# Reading the Interface of a Release Factor Minibinder

The target was a peptide chain release factor-like protein from Planctomycetota.

Target sequence: MSTDRNNFITQPDRKLLAECAVETYRASGPGGQHRNKTESAVRLTHRPTGVVVTAAERRSQHENRRRAVERLRRAIALEVRLPVPPGAPPAGVLAAALADPAWPRISRRSPAHLVVAAHVLDHLEAACGRVSDAASRLGCSTASLVKFLSLDADLWQAAGLIRRRFGEKPLR

Starting binder sequence: MSEEEKEQKKQLEENLKELKEFLKEAEENGNEGMAELFKLIIEGIEENIDEFIKKGVGVKIIDDEDGEDFLKELFR

In silico complex, binder last:
Amino acid sequence: MSTDRNNFITQPDRKLLAECAVETYRASGPGGQHRNKTESAVRLTHRPTGVVVTAAERRSQHENRRRAVERLRRAIALEVRLPVPPGAPPAGVLAAALADPAWPRISRRSPAHLVVAAHVLDHLEAACGRVSDAASRLGCSTASLVKFLSLDADLWQAAGLIRRRFGEKPLR
Amino acid sequence: MSEEEKEQKKQLEENLKELKEFLKEAEENGNEGMAELFKLIIEGIEENIDEFIKKGVGVKIIDDEDGEDFLKELFR
């Protein structure tokens, strides 16, 4: 289960996209001519997880800073939650990250960052959105966990959404 | 190869042909981001073609008034 999500996040681009349902849309407009610019969009649905991302020619370069494939990996990490057994200590990639002297400042350019983020969010959910309880589960300080969450704006937002589902106040 | 697999292979080859046309158009329009995306999709299908034949390809191409409606909804 967690191995599958880790693989989805870290596998090569071509293999990840091969697991997607792909819908492509092209419109020439009413009465359009083939010589006019063709507008297109793509909707990717990652079949194993149901996560959806879109890409479109009309989007500005500013809005498309991240490649669609990277946005899909990030969405999988941030949106797909997996249960954590009661009392289970952190293990694998998460345990290694927590023991790393760089914690909580793990490189955001590494695929390992998204894997760690996904596991951290699982523990936050298992703690019903309470950050201090999640930190206790992880064996780190509340301050370091808040710092980890704060270094990636999408991660911060995802943590806030989990907290909202459990009636907790937004993170500051 | 079963009759179902033969039909799925034919459909896959047609979908690949259409995806390559999308790639060409994105390149002609100078849309590097979309061109890269189509290229990766095509390569992914081609590298795993036997799996796609067995599973059926989840590629759907819409290029009429429904495509225009989708584009409008995407940018609402």

Every structure and outcome here came from computational prediction, not from an experiment.

## Round 1

Ile41Thr, Phe52Tyr and Phe70Leu altered hydrophobic binder residues. Ile41 had touched target Val22, Phe52 target Ala18, and Phe70 target Tyr25, Ala41 and Arg43. The combination was predicted to weaken binding severely and was discarded. No reliable bound structure emerged. Adding hydroxyl groups to nonpolar contacts may have been costly, but no single change could be blamed.

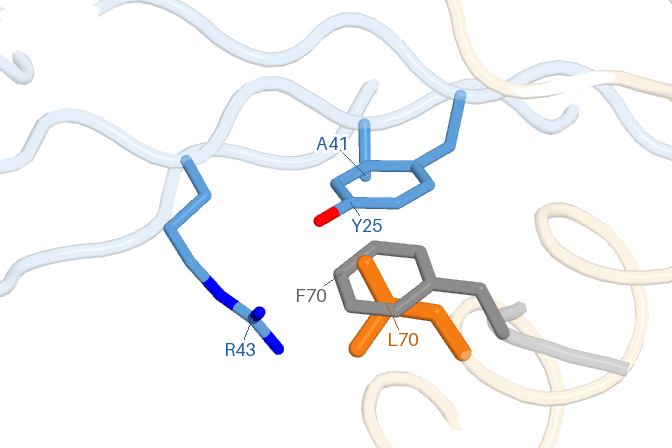
Phe70Leu beside target Tyr25, Ala41 and Arg43, with the old side chain gray, the new one orange and target residues blue. Throughout, dashed lines are the polar contacts of just the one model drawn; a bond that most other predictions lack is treated as absent in the text.

## Round 2

Leu40Asn, Leu71Arg and Phe75Trp came next. Binder Leu40 had rested against target Asp13 and Leu17, Leu71 had grazed target Ala41, and Phe75 had covered target Ala56, Arg58 and Arg59. These changes were predicted to be damaging and were dropped. Asn40 retained target Leu17, Trp75 retained only target Arg58, and Arg71 hydrogen-bonded to target Tyr25. The new bond perhaps failed to repay the lost packing.

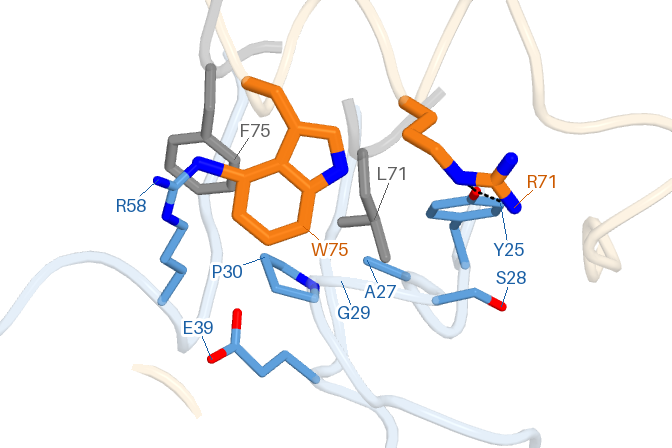
Phe75Trp and Leu71Arg near target Tyr25, Ala27, Glu39 and Arg58.

## Round 3

Gly44Ala added a methyl group to the binder's second helix, where glycine had only brushed target Arg14 and Ala18. It was predicted to strengthen binding, and this variant became the parent sequence, the basis for further changes. Ala44 settled against target Arg14, while target Leu17 exchanged contact with binder Leu37 for Ile41. Alanine probably filled a small gap and may have steadied the helix.

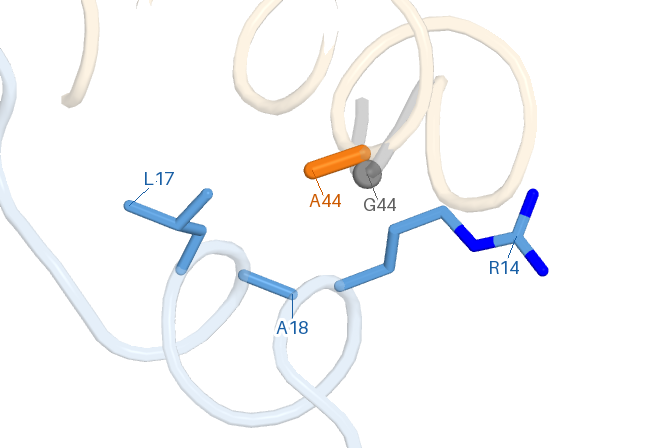
Gly44Ala with target Arg14, Leu17 and Ala18.

## Round 4

Gly33Gln placed a side chain at a binder position with no consistent target contact. Predicted binding hardly moved, and the parent sequence stayed. Gln33 skimmed target Asn64, Arg65 and Arg66, probably too lightly to matter. Elsewhere, some packing was gained, while other packing and some backbone hydrogen bonds were lost.

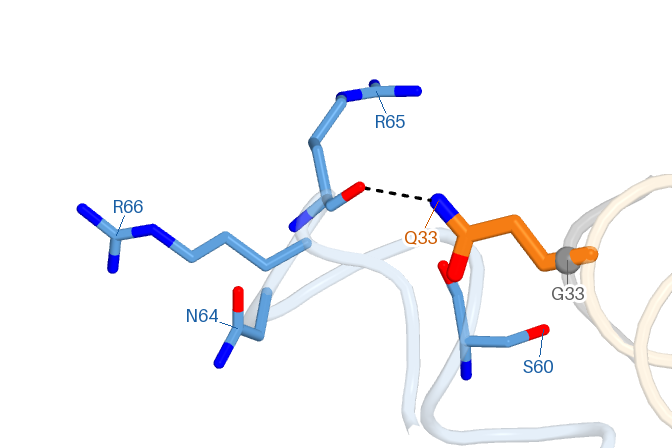
Gly33Gln near target Ser60, Asn64, Arg65 and Arg66.

## Round 5

Gly33Gln returned with Val57Asp and Phe70Thr. Binder Gly33 had lacked a partner, Val57 had made a backbone hydrogen bond to target Arg47, and Phe70 had leaned on target Tyr25. The set was predicted to be advantageous, and all three changes entered the parent sequence.

Asp57 formed a salt bridge with target Arg47, Gln33 hydrogen-bonded to the backbone of target Asn64, and Thr70 still met target Tyr25. The charge pair was a plausible contributor, since Gly33Gln alone had done little, but its effect was not isolated.

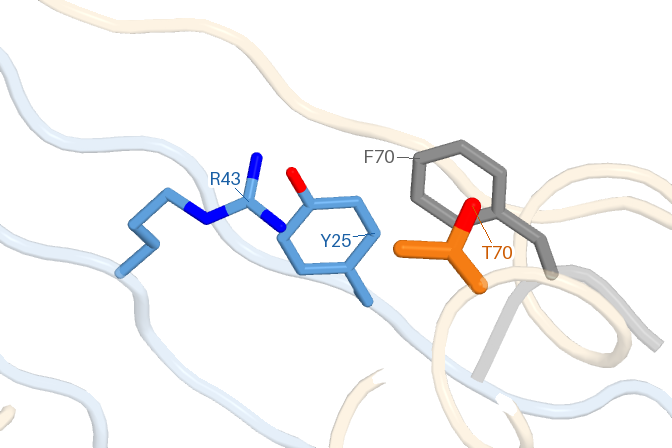
Phe70Thr beside target Tyr25 and Arg43.

## Round 6

Asp64Gly, Leu71Ile and Leu74Ile were combined. Binder Asp64 had grazed target Arg26 and Ser28, Leu71 had touched target Ala27 and Glu39, and Leu74 target Tyr25 and Thr54. The changes were predicted to be tolerated but were not kept. Ile71 additionally reached target Tyr25, Arg26, Ser40 and Ala41, Ile74 retained only target Thr54, and Gly64 brushed target Arg26. Broader contact at one position brought no evident net benefit.

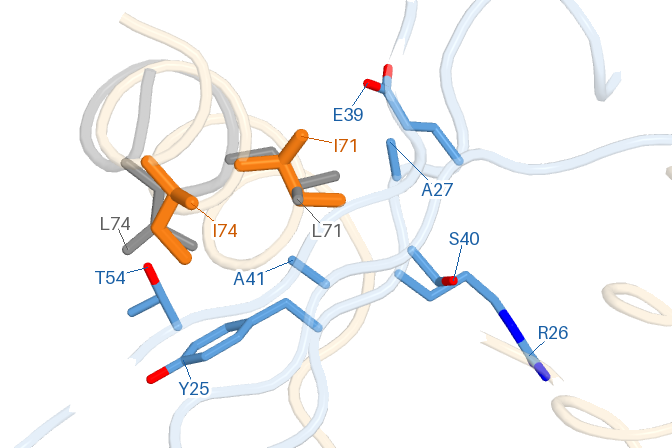
Leu71Ile and Leu74Ile among target Tyr25, Ala27, Glu39, Ala41 and Thr54.

## Round 7

Leu19Lys changed a residue of the binder's first helix that had scarcely reached target Thr24. It was predicted to be highly damaging and was rejected. The binder could no longer be placed with confidence, which so faint a contact did not explain. Possibly leucine supported the binder's own core, where a charge would be unwelcome.

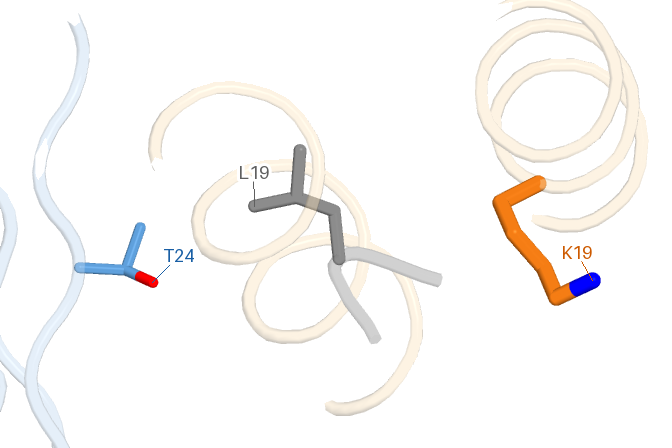
Leu19Lys near target Thr24, overlaid on the parent sequence's pose.

## Round 8

The changes were Asn31Gln, Phe52Leu and Gly58Ala. Binder Asn31 had brushed target Glu57, Phe52 had covered target Ala18, and Gly58 had shared a backbone hydrogen bond with target Val22. Binding was predicted to weaken greatly, so the parent sequence stood. No dependable complex was obtained. Alanine may have distorted the backbone pairing, or leucine may have fitted worse than the ring, but the effects were inseparable.

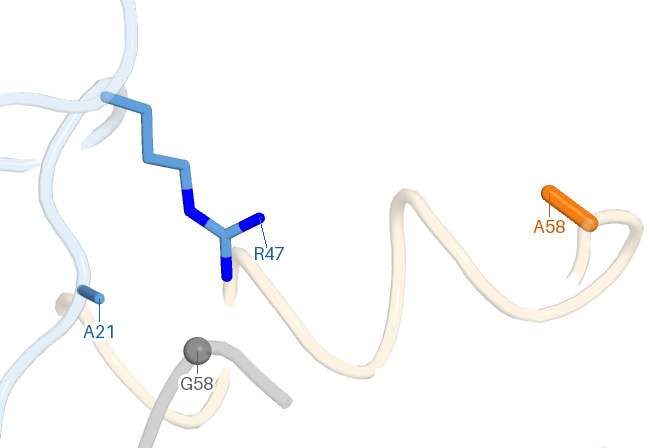
Gly58Ala near target Ala21 and Arg47, overlaid on the parent sequence's pose.

## Round 9

Lys55Ala shortened a binder residue that had hydrogen-bonded to the backbone of target Ala18 and lain against target Arg47. The change was predicted to be neutral and was set aside. Ala55 only grazed that arginine, and binder Gln33 lost its hydrogen bond. Relief of repulsion between positive charges may have balanced the lost contacts.

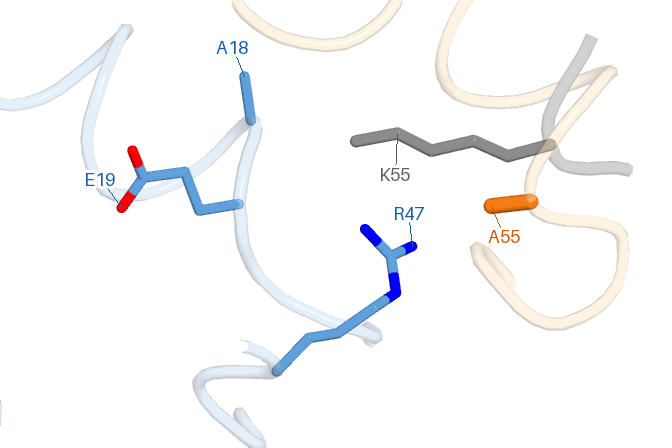
Lys55Ala with target Ala18, Glu19 and Arg47.

## Round 10

Asp64Gly was tried alone, removing the binder loop side chain that had skimmed target Arg26 and Ser28. It was predicted to be tolerated, and the parent sequence remained. Gly64 still brushed target Arg26, which lost its salt bridge to binder Glu25, while binder Phe75 gained target Arg58. The aspartate appeared to contribute little.

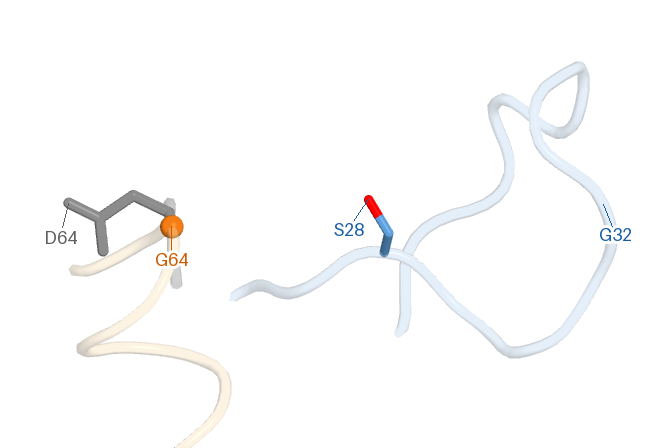
Asp64Gly near target Ser28 and Gly32.

## Round 11

Asn31Ser trimmed a binder loop residue in faint contact with target Glu57. Predicted binding stayed about level, and the change was not adopted. Ser31 fitted against that glutamate, and binder Asn29 hydrogen-bonded to it. Such polar contacts compete with water, which may explain the lack of gain.

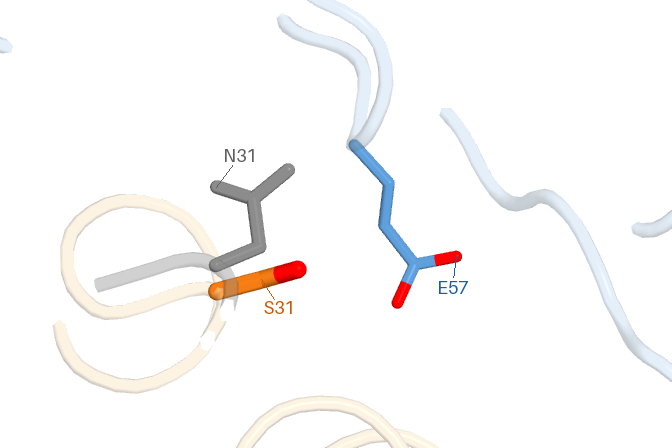
Asn31Ser beside target Glu57.

## Round 12

Asn29Leu, Glu36Val and Phe52Leu were made together. Binder Asn29 had lightly touched target Thr38 and Glu57, Glu36 had formed a salt bridge with target Arg67, and Phe52 had rested on target Ala18. Predicted to be severely damaging, the set was discarded. It gave no trustworthy bound arrangement. Valine could not preserve the salt bridge, and Phe52 had also been replaced in rounds 1 and 8, making both changes suspects without proving either responsible.

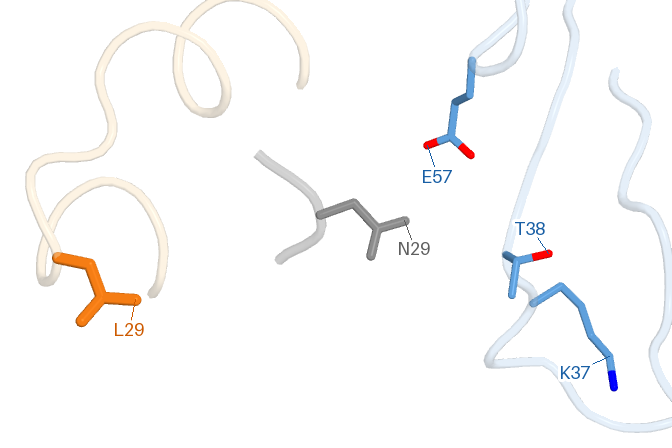
Asn29Leu near target Lys37, Thr38 and Glu57, overlaid on the parent sequence's pose.

## Round 13

Gln33Tyr replaced the binder glutamine that had hydrogen-bonded to the backbone of target Asn64. The change was predicted to be tolerated but was not retained. Tyr33 lay against target Ala55, Ser60 and Arg67, and hydrogen-bonded to target Arg71 and the backbone of target Arg66. With glycine, glutamine and tyrosine faring alike in single changes, the position seemed permissive.

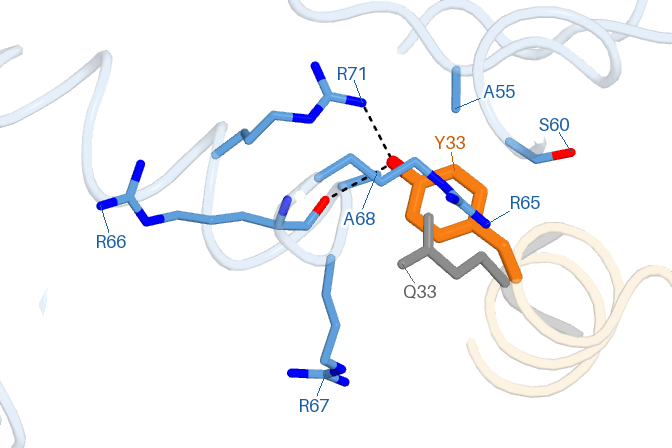
Gln33Tyr among target Ala55, Ser60, Arg66, Arg67 and Arg71.

## Round 14

Glu47Pro, Ile62Leu and Leu71Pro followed. Binder Glu47 had formed a salt bridge with target Arg14, and Leu71 had touched target Ala27 and Glu39. Binder Ile62 had contacted target Tyr25 while pairing with the backbone of target Thr24 and Arg26. The trio was predicted to weaken binding and was dropped. Leu62 preserved its position's contacts, Pro47 lost steady contact, and Pro71 shifted to target Tyr25. Proline lacks a backbone amide hydrogen and may have disturbed both helices.

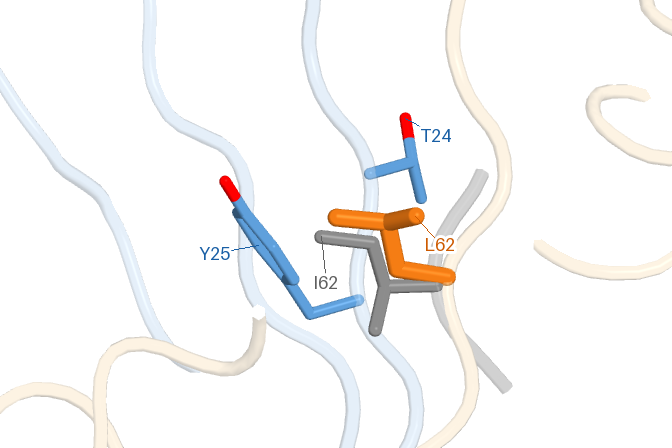
Ile62Leu beside target Thr24 and Tyr25.

## Round 15

Phe75Leu removed a binder ring that had lain against target Ala56 and Arg59. Binding was predicted to be essentially unchanged, so the parent sequence stayed. Leu75 met target Glu39 and Arg58 instead, suggesting that this helix end could find alternative packing.

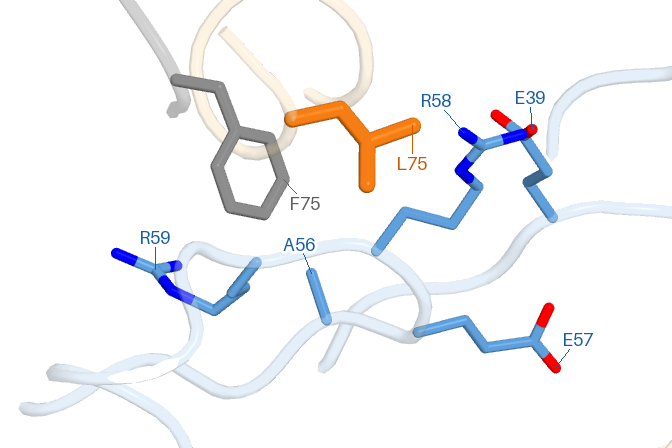
Phe75Leu near target Glu39, Ala56, Arg58 and Arg59.

## Round 16

Asp57Glu lengthened the binder side chain that had formed a salt bridge with target Arg47. It was predicted to be neutral and was not carried forward. The new glutamate only skimmed target Ala21 and Arg47. The bridge thus seemed dispensable, although a nearby negative charge may still have helped.

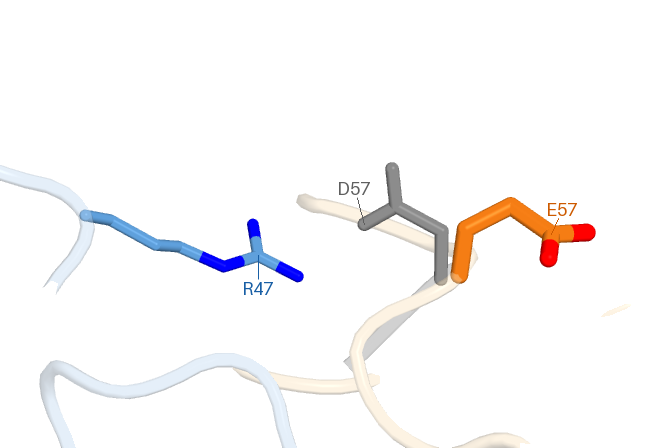
Asp57Glu beside target Arg47.

## Round 17

Phe22Met, Glu47Ala and Lys60Arg were combined. Binder Phe22 had covered target Thr24, Tyr25, Arg26 and Ser40, and Glu47 had paired with target Arg14. Binder Lys60 had touched target Glu23 and bonded to the backbone of target Val22 and Thr24. The set was predicted to be tolerated, leaving the parent sequence in place.

Met22 retained target Thr24 and Arg26, Arg60 kept the backbone bonds, and Ala47 scarcely reached target Arg14. New hydrogen bonds from binder Asn29 and Asn31 to target Glu57 may have offset the losses. Losing the Glu47 salt bridge therefore seemed insufficient to explain round 14.

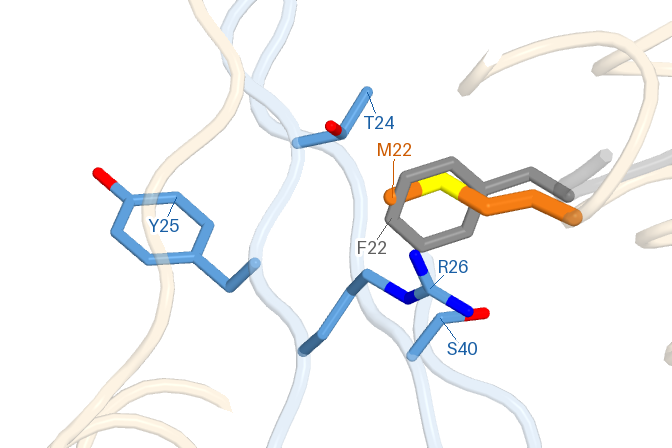
Phe22Met with target Thr24, Tyr25, Arg26 and Ser40.

## What the predictions favored

The best design arose in round 5 and carried Gly33Gln, Gly44Ala, Val57Asp and Phe70Thr. It was predicted to bind far better than the starting binder.

Final binder sequence: MSEEEKEQKKQLEENLKELKEFLKEAEENGNEQMAELFKLIIEAIEENIDEFIKKGDGVKIIDDEDGEDTLKELFR

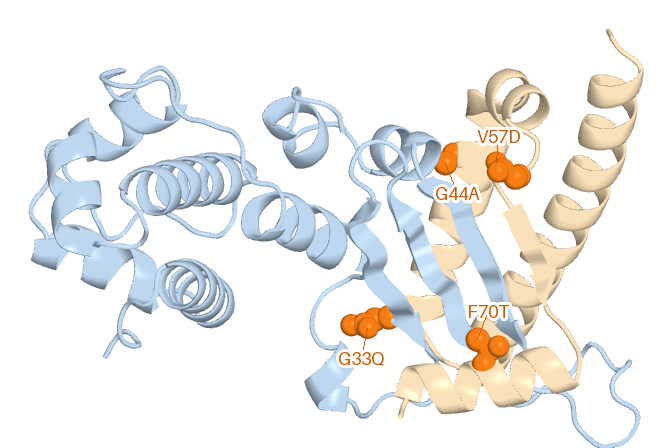
The final complex, with the target pale blue, the binder pale orange and side chains differing from the start as orange spheres.

In the modelled interface, binder Gly58, Lys60 and Ile62 paired backbone to backbone with target Val22, Thr24 and Arg26. Alongside them, hydrophobic binder Met34, Leu37, Phe38, Ile41 and Phe52 covered a surface including target Leu17, Ala18, Val22 and Val42. Acidic binder residues 25, 36, 47 and 57 faced target arginines, though several of these salt bridges proved expendable in the predictions.

The clearest single preference was alanine over glycine at binder position 44, while positions 31, 33, 55, 64 and 75 allowed some variety. The predictions favored keeping binder Leu19 and, less certainly because they changed only in groups, Glu36, Leu40, Ile41, Phe52 and Gly58. They argued against lysine at position 19 and, tentatively, against prolines within helices or polar replacements on the second helix's hydrophobic face.